# Editing a nanobody against a lumazine-binding protein

The target is a lumazine-binding protein from Oxalobacteraceae, possibly just one domain of it.

Target sequence: MGSEKLAVKDRQEILHIIDNYFQGIWEGDVAVLQSCFHPDTELFGEVRGQPYRKHLADYLDGVAARKSPQAAGEECRMRIVSIDVSHTVAMAKVSVPILGFNYVDYLSLVKLDEGWRIVSKVLSDVPA

Starting nanobody, numbered sequentially along the chain: EVQLVESGGGLVQAGGSLRLSCVASGIDIDDTRMAWYRQPPGNERDWVATIGLLRINYADSVKGRFTVSRDNAKNTLYLQMNSLEPEDTATYYCWDSLHNIWGQGTLVTVSS

Predicted structure:
Amino acid sequence: MGSEKLAVKDRQEILHIIDNYFQGIWEGDVAVLQSCFHPDTELFGEVRGQPYRKHLADYLDGVAARKSPQAAGEECRMRIVSIDVSHTVAMAKVSVPILGFNYVDYLSLVKLDEGWRIVSKVLSDVPA
Amino acid sequence: EVQLVESGGGLVQAGGSLRLSCVASGIDIDDTRMAWYRQPPGNERDWVATIGLLRINYADSVKGRFTVSRDNAKNTLYLQMNSLEPEDTATYYCWDSLHNIWGQGTLVTVSS
């Protein structure tokens, strides 16, 4: 009973973090995006055949410098593919089709004193 | 098994209003991001609105005229459509993003 309630609460908090993550991306809202992440978050992956690596601050600068998906008139079609929660750690796979890219992100999350936060983003631009 | 059933479509005069329903089973609608799409006759499916867990986003063409809402007690997603125009004529679909499941659609025809 008690651990079932905690699992539901944790899942809801993670869903809210990811919902804010999607909103921040779609609007280009850096403050909302930053609130989703641990400050030391690292981003790794591959985009259009090129290695991709950014510190969180560099990623957020990029978001601020580009035309947002909302301003470009794009659909808000981001979705959660799956969430796996184990105690105080989690992984979410999400689909982020924006600005001509078809991103798949693997987001690692940890439960901190202030709540759940994304600590790693592993991504690729996958063929549509 | 997740299923979505849209209803409430019909014929309405330009300037009129209509409320669509999407009844979900096999999932709680407050556990997923959901959306409304529409397919005008002979055209591709267009995004209308996404209802997230915290926020709702609308396509520019419907902003200010359409409102999405949830009724968790009935496990139902609504689309309130006001100030309807002939260009709003389409089959309207709801979408459950978590399972990538669509309903069968409900037809809205707006006459001049």

All structures are computed, and each change in binding reflects how a structure prediction model rates the variant's interface, not a measurement.

## Asp31→Leu, Arg33→Phe, Thr50→Ile, Ser97→Trp

Q: What follows from placing hydrophobic side chains across all three CDRs, the binder's recognition loops?

A: The variant ranks far worse than the parent sequence, here the starting nanobody, and has no reliable pose. The edits remove Arg33's salt bridge to target Asp19, along with hydrogen bonds from Asp31 to target Gln12 and from Thr50 to the backbone of target Cys76. No single edit can be blamed.

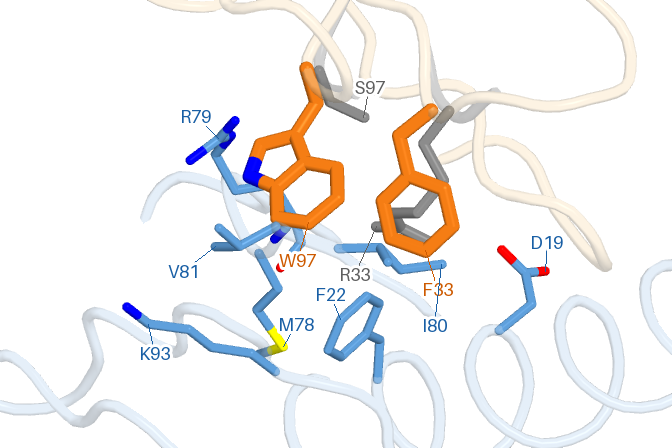
Arg33→Phe and Ser97→Trp overlaid on the parent pose near target Asp19, Phe22 and Arg79, with old side chains gray, new ones orange and target residues blue. Dashes in these pictures mark polar contacts in a single prediction; some don't hold up in repeat predictions, and the text doesn't count them.

## Asp30→Arg, Asp31→Val, Gly52→Arg, Asn57→Ile

Q: How does a more positively charged CDR1 and CDR2 fare?

A: It underperforms badly in silico, and the model cannot place it with confidence. Binder Asp30 has no stable contact to lose, but Asp31 and Asn57 give up side chains that hydrogen-bond to target Gln12 and Gln23. Arginine also adds considerable bulk where Gly52 grazes target Asp19.

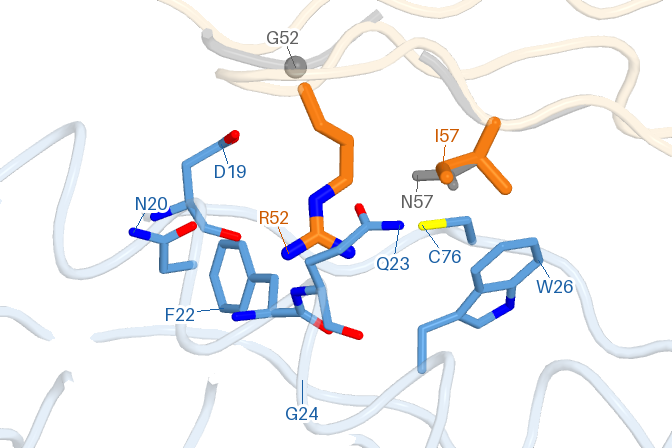
Gly52→Arg and Asn57→Ile overlaid on the parent pose near target Asp19, Gln23 and Trp26.

## Asn100→Asp

Q: Does a negative charge in CDR3 make a difference?

A: The edit is predicted to be neutral and is not kept. Aspartate could pair with target Arg79, but like the asparagine it only brushes that residue.

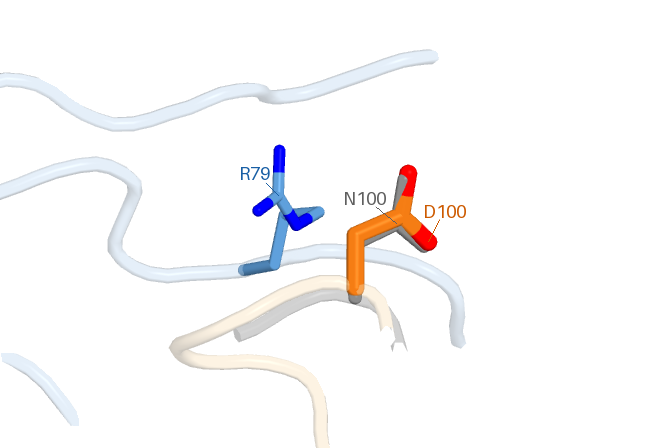
Asn100→Asp beside target Arg79.

## Asp31→Ser, Leu53→Phe, Leu54→Tyr, Arg55→Pro

Q: What do rings in CDR2 do, together with a smaller residue in CDR1?

A: They are predicted to be strongly deleterious, and no dependable pose emerges. In the parent sequence, both leucines lie against target His16 and hydrogen-bond through their backbones to target Asp19, while Arg55 bonds to target Asn20. Aromatic bulk and a rigid proline may disturb this fit along the helix.

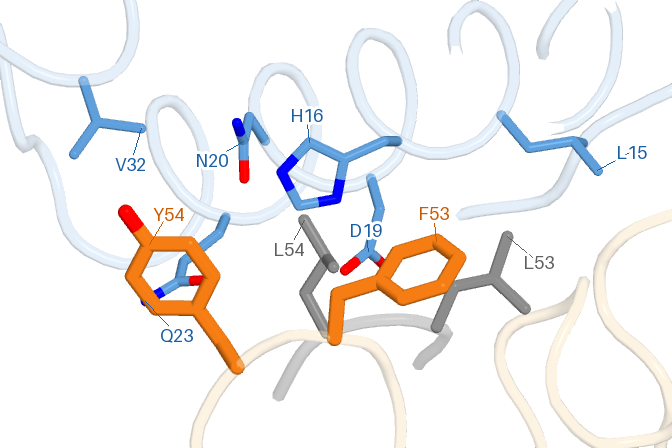
Leu53→Phe and Leu54→Tyr near target Leu15, His16 and Asp19.

## Thr50→Arg, Leu54→Phe, Leu98→Phe, Asn100→Gln

Q: What happens when side chains grow in both CDR2 and CDR3?

A: The variant ranks far worse, with its placement uncertain. Binder Thr50 sits against target Cys76, where a long arginine may not fit. Phenylalanines also replace leucines whose backbones bond to target Asp19 and Arg79, so the cause remains open.

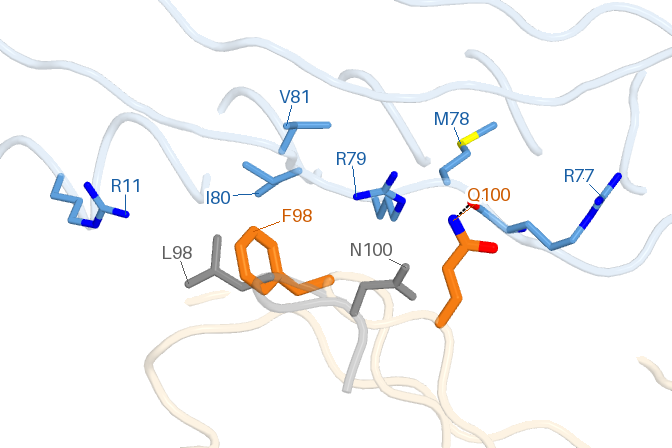
Leu98→Phe and Asn100→Gln near target Arg79 and Ile80.

## Gly52→His

Q: What comes of giving this CDR2 glycine a ring?

A: This lone edit is predicted to be highly deleterious and leaves no trustworthy pose. Gly52 only skims target Asp19, so little direct contact is at stake. More likely, the site lacks room or the loop needs glycine's backbone freedom.

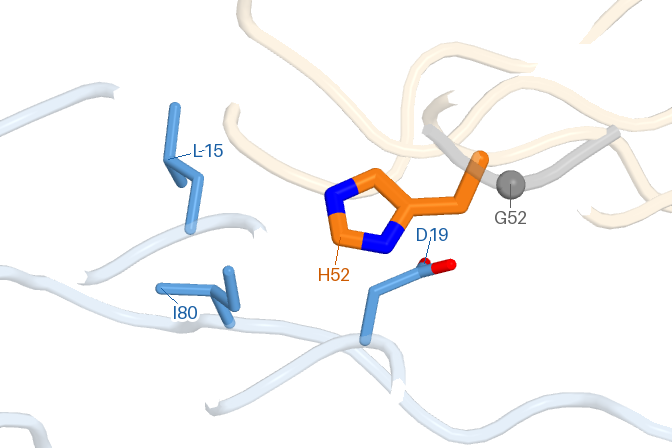
Gly52→His overlaid on the parent pose near target Leu15, Asp19 and Ile80.

## Arg55→Trp

Q: How does an aromatic side chain compare with a charged one at this CDR2 position?

A: Tryptophan outperforms arginine by a wide margin in silico, and the variant becomes the parent sequence. Trp55 retains the hydrogen bond to target Asn20 and the packing against target Gln23, and also rests on target Asp19. Its indole offers a broad, rigid face plus a hydrogen-bond donor, which plausibly suits this polar helix. Elsewhere, binder Leu98 gains contact with target Ile80.

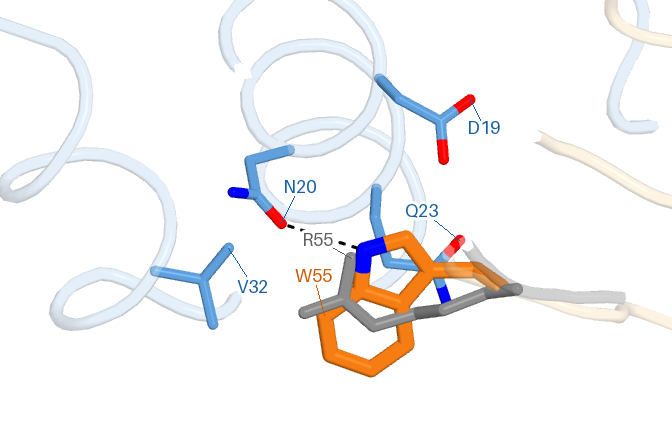
Arg55→Trp beside target Asp19, Asn20 and Gln23.

## Arg33→Met, Leu54→Thr, Asn57→Gly, Leu98→Met

Q: What is the effect of methionines in CDR1 and CDR3, with smaller residues in CDR2?

A: The variant ranks far below the parent sequence, and its pose is unresolved. It gives up Arg33's salt bridge to target Asp19 and the side chain by which Asn57 meets target Gln23 and Trp26. The leucines touching target His16 and Ile80 change too, so the loss cannot be traced to one edit.

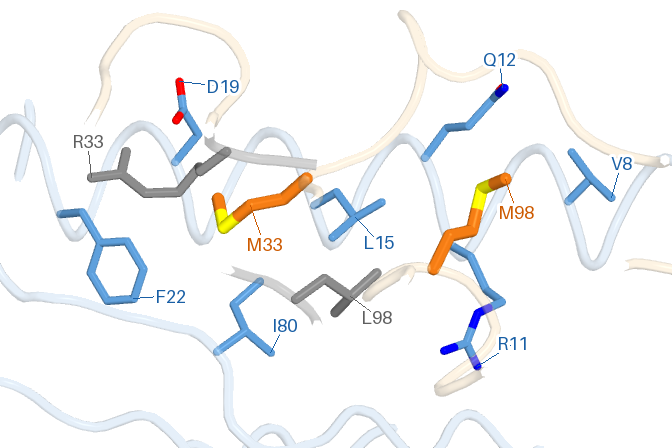
Arg33→Met and Leu98→Met near target Asp19, Phe22 and Ile80.

## Arg33→Ile, Gly52→Lys, Leu53→Ser, Trp55→Leu

Q: How does a reworked CDR2 fare alongside a branched residue in CDR1?

A: It underperforms severely in silico, with no credible pose. All of the replaced binder residues touch target Asp19, at least lightly. Serine offers less surface than Leu53 to target Leu15 and His16, and leucine cannot make Trp55's hydrogen bond to target Asn20.

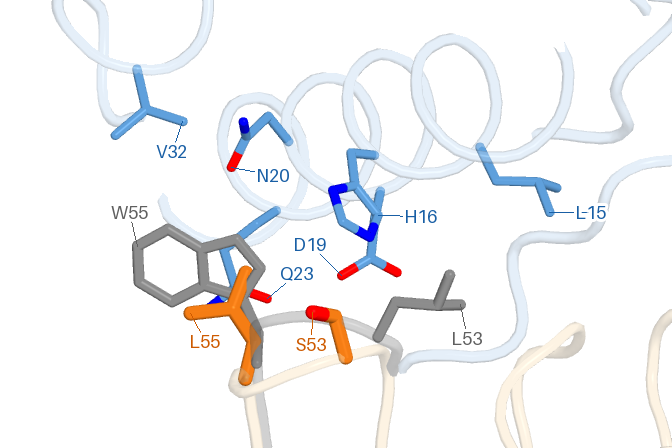
Trp55→Leu and Leu53→Ser overlaid on the parent pose near target His16, Asp19 and Gln23.

## Asp31→Phe, Arg33→Met, Leu54→Asn, Asn57→Ala

Q: What results from a more hydrophobic CDR1 combined with these CDR2 edits?

A: The variant ranks far better and becomes the parent sequence. Phe31 lies against target Gln12, whereas the aspartate by now only brushes target Arg11 and Leu15. Met33 stays on target Phe22 but gives up the salt bridge to target Asp19 and the bond to target Met78's backbone. Ala57 keeps contact with target Trp26 without bonding to target Gln23, and Asn54 merely skims the helix.

Nearby, binder Trp55 now hydrogen-bonds to target Asp19 and spreads over Phe22, Gln23, Trp26 and Cys76, while the backbone of binder Arg45 bonds to target Arg77. Better packing may outweigh the lost polar contacts, but the credit belongs to the set: Arg33→Met also appears in an earlier variant that ranks far worse.

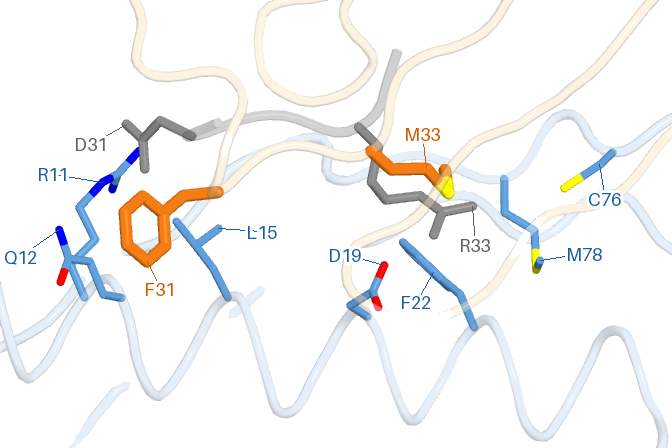
Arg33→Met and Asp31→Phe near target Gln12, Asp19 and Phe22.

## Phe31→Ser, Leu53→Thr, Trp55→Ser, Ser97→Tyr

Q: What happens with small polar residues in CDR1 and CDR2 and a ring in CDR3?

A: The combination is predicted to be strongly deleterious, and the binder adopts a different pose. Ser31 hydrogen-bonds to target Gln12, Thr53 and Ser55 bond to target Asp19, and Tyr97 reaches target Leu15 and Ile80. These contacts apparently cannot replace the lost packing, including Trp55's broad cover of target Phe22 and Trp26.

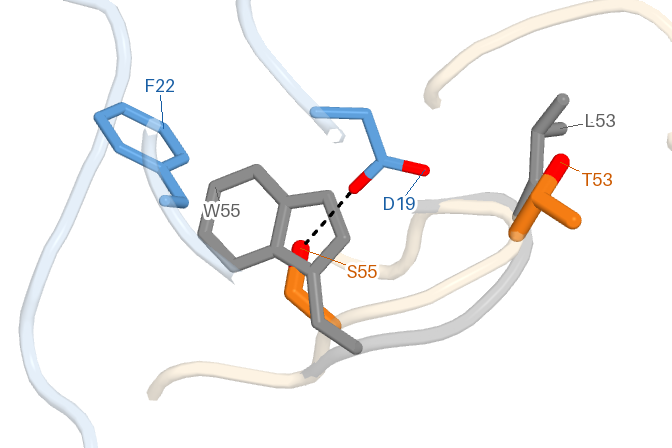
Trp55→Ser and Leu53→Thr near target Asp19 and Phe22, with the old binder overlaid on the new pose.

## Gly52→Ser, Leu53→Asp, Ser97→Phe, Asn100→Met

Q: How does a more polar CDR2 pair with a more hydrophobic CDR3?

A: The variant ranks far worse, and its pose shifts. Ser52 bonds to target Asp19, but Asp53 makes no lasting contact, perhaps repelled by that same acid. Phe97 and Met100 leave target Arg79, the former for target Leu15 and Ile80 and the latter for target Arg11. Binder Met33 also loses target Phe22.

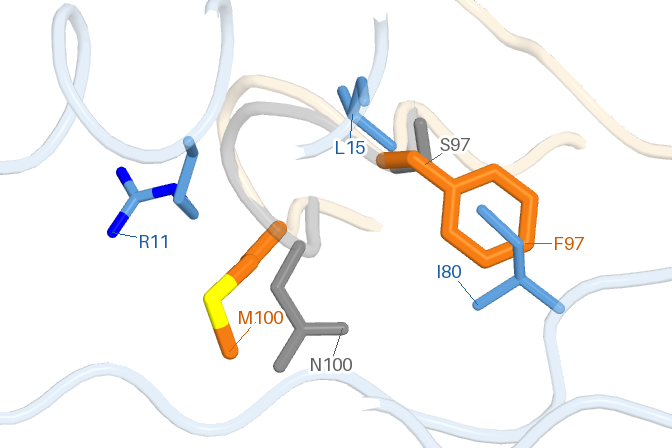
Ser97→Phe and Asn100→Met near target Arg11, Leu15 and Ile80, with the old binder overlaid on the new pose.

## Ser97→Gln

Q: What does a longer polar side chain do at this CDR3 position?

A: It plainly underperforms in silico. Ser97 nestles against target Arg79 and hydrogen-bonds to it through its own backbone, whereas Gln97 bonds to the backbone of target Met78 instead. Binder Arg45 also loses its bond to target Arg77. A small residue may let CDR3 sit closer to this strand.

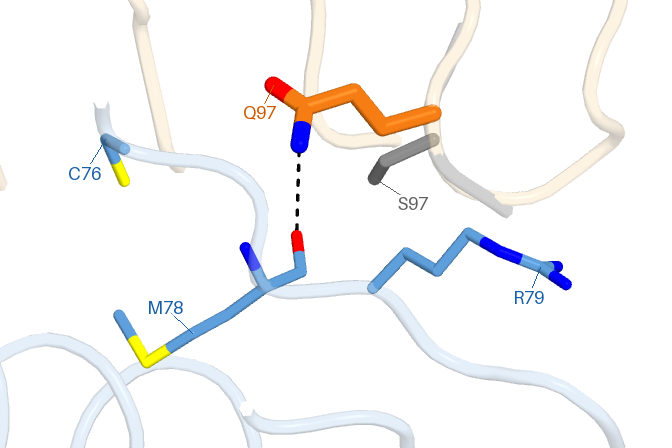
Ser97→Gln near target Met78 and Arg79.

## Gly52→Ser, Asn54→Thr, Trp95→Phe, Leu98→Trp

Q: What follows from adding hydroxyls to CDR2 and rearranging the aromatics of CDR3?

A: The variant ranks far worse. Ser52 and Thr54 hydrogen-bond to target Asp19, and Trp98 adds that residue to the leucine's contacts with target Leu15 and Ile80. However, the smaller Phe95 no longer rests on target Arg79, binder Leu53 loses its backbone bond to target Asp19, and binder Thr50 leaves target Cys76. The new contacts seem to come at the expense of established ones.

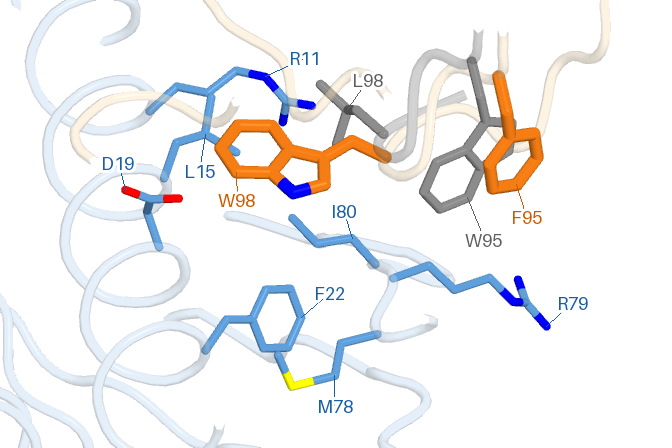
Leu98→Trp and Trp95→Phe near target Leu15, Arg79 and Ile80.

## Gly52→Asp

Q: How does an acidic side chain fare at this CDR2 position?

A: The edit is predicted to be highly deleterious, and the model finds no convincing pose. It puts a negative charge where the glycine grazes target Asp19, so repulsion may compound a lack of space.

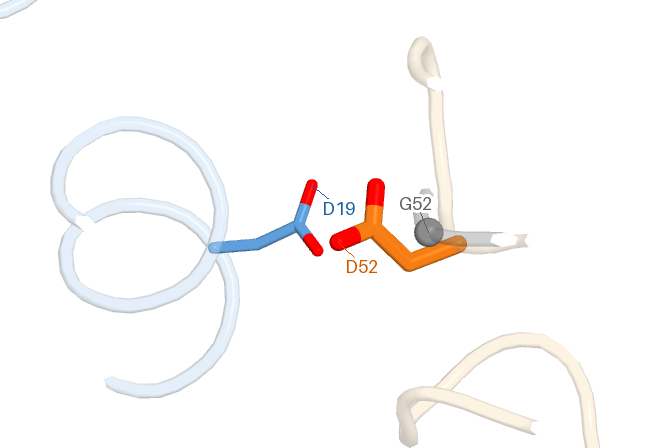
Gly52→Asp overlaid on the parent pose beside target Asp19.

## Gly52→Asn

Q: What about an uncharged side chain of similar size?

A: It ranks worse, though less drastically. Asn52 still only grazes target Asp19, and neighboring contacts rearrange: binder Met33 gains target Asp19 and Ile80, while binder Arg45 loses target Arg77. With histidine, aspartate and asparagine each underperforming alone, the site appears to favor having no side chain.

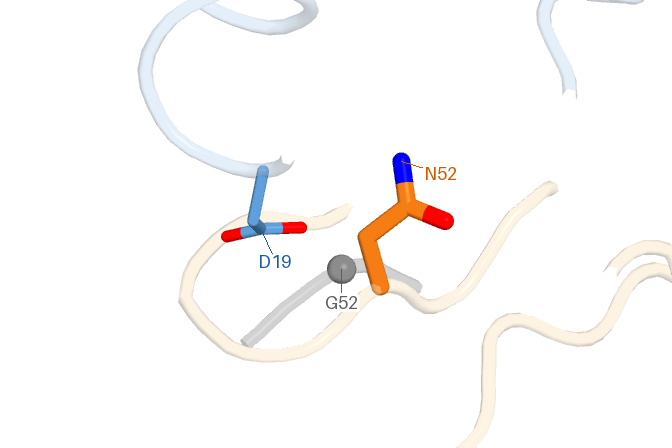
Gly52→Asn beside target Asp19.

## Phe31→Leu, Thr32→Arg, Asn54→Thr, Asn100→Asp

Q: What is the effect of opposite charges in CDR1 and CDR3, plus two milder edits?

A: The variant underperforms heavily in silico. Leu31 still meets target Gln12, Arg32 brushes target Leu15, Thr54 hydrogen-bonds to target Gln23, and Asp100 forms a salt bridge with target Arg79. These contacts look reasonable and do not explain the drop.

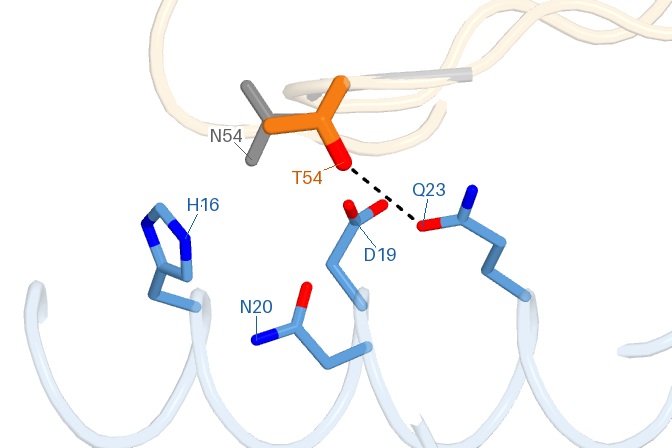
Asn54→Thr near target His16, Asp19, Asn20 and Gln23.

## Asn54→His

Q: What does an imidazole ring do in place of this CDR2 amide?

A: The edit is predicted to be deleterious. Asn54 lightly touches target His16, Asp19, Asn20 and Gln23, while His54 skims only His16 and Asp19. The bond from binder Arg45 to target Arg77 also disappears, which may reflect a subtle change in how the binder sits.

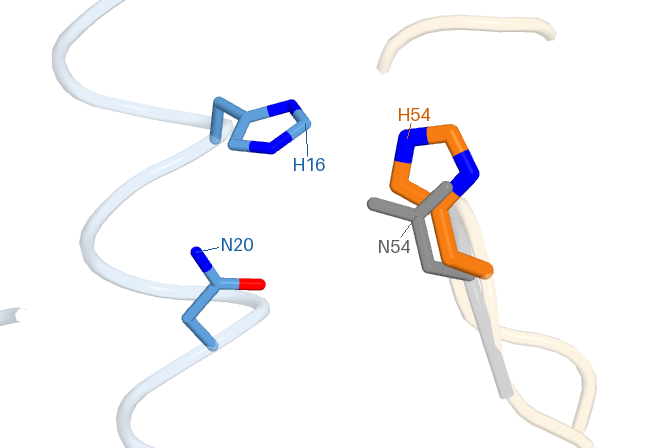
Asn54→His near target His16 and Asn20.

## Trp55→Arg, Ser97→Gly, Leu98→Phe, Asn100→Gly

Q: What happens when arginine returns to CDR2 and CDR3 gains glycines and a ring?

A: The variant ranks far worse and has no reliable pose. It removes the indole covering target Phe22, Gln23, Trp26 and Cys76, along with the side chains of Ser97 and Asn100, which lie against target Arg79. The glycines may also loosen CDR3, but these effects cannot be separated.

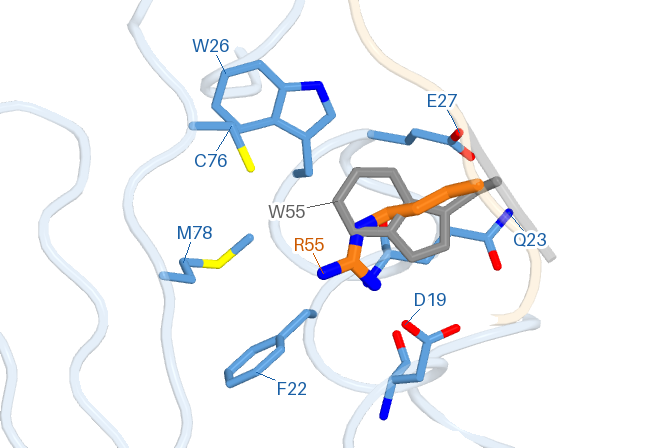
Trp55→Arg overlaid on the parent pose near target Asp19, Phe22, Gln23 and Trp26.

## The resulting design

The best design carries Asp31→Phe, Arg33→Met, Leu54→Asn, Arg55→Trp and Asn57→Ala. It ranks far better than the starting nanobody, and its interface is predicted with confidence.

Final sequence: EVQLVESGGGLVQAGGSLRLSCVASGIDIDFTMMAWYRQPPGNERDWVATIGLNWIAYADSVKGRFTVSRDNAKNTLYLQMNSLEPEDTATYYCWDSLHNIWGQGTLVTVSS

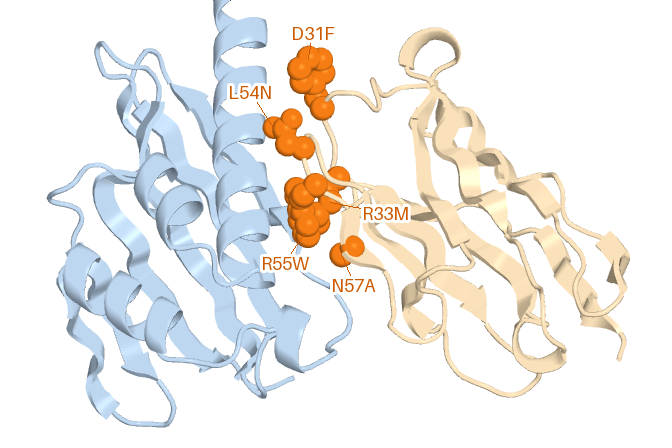
The final complex, with the target pale blue, the binder pale orange and side chains that differ from the start as orange spheres.

## What this target wants from a binder

The predictions favor broad packing over target Phe22, Gln23, Trp26 and Cys76, with hydrogen bonds to target Asp19. Tryptophan at binder position 55 supplies both and is the only edit shown to help on its own. Around it, hydrophobic Met33 meets target Phe22, small Ala57 meets target Trp26, and Leu53 lies on target His16 and Asp19. Phe31 covers target Gln12, while framework Trp47 rests on target Trp26, Glu75 and Cys76. The individual worth of these supporting residues is not established.

In CDR3, the favored arrangement has aromatic Trp95, small Ser97 and polar Asn100 against target Arg79, with hydrophobic Leu98 on target Leu15 and Ile80.

The predictions argue against a side chain at binder position 52, especially a bulky or acidic one, and against glutamine at 97 or histidine at 54. They also caution against trading established packing for extra polar contacts, since variants with new hydrogen bonds or a new salt bridge repeatedly rank worse.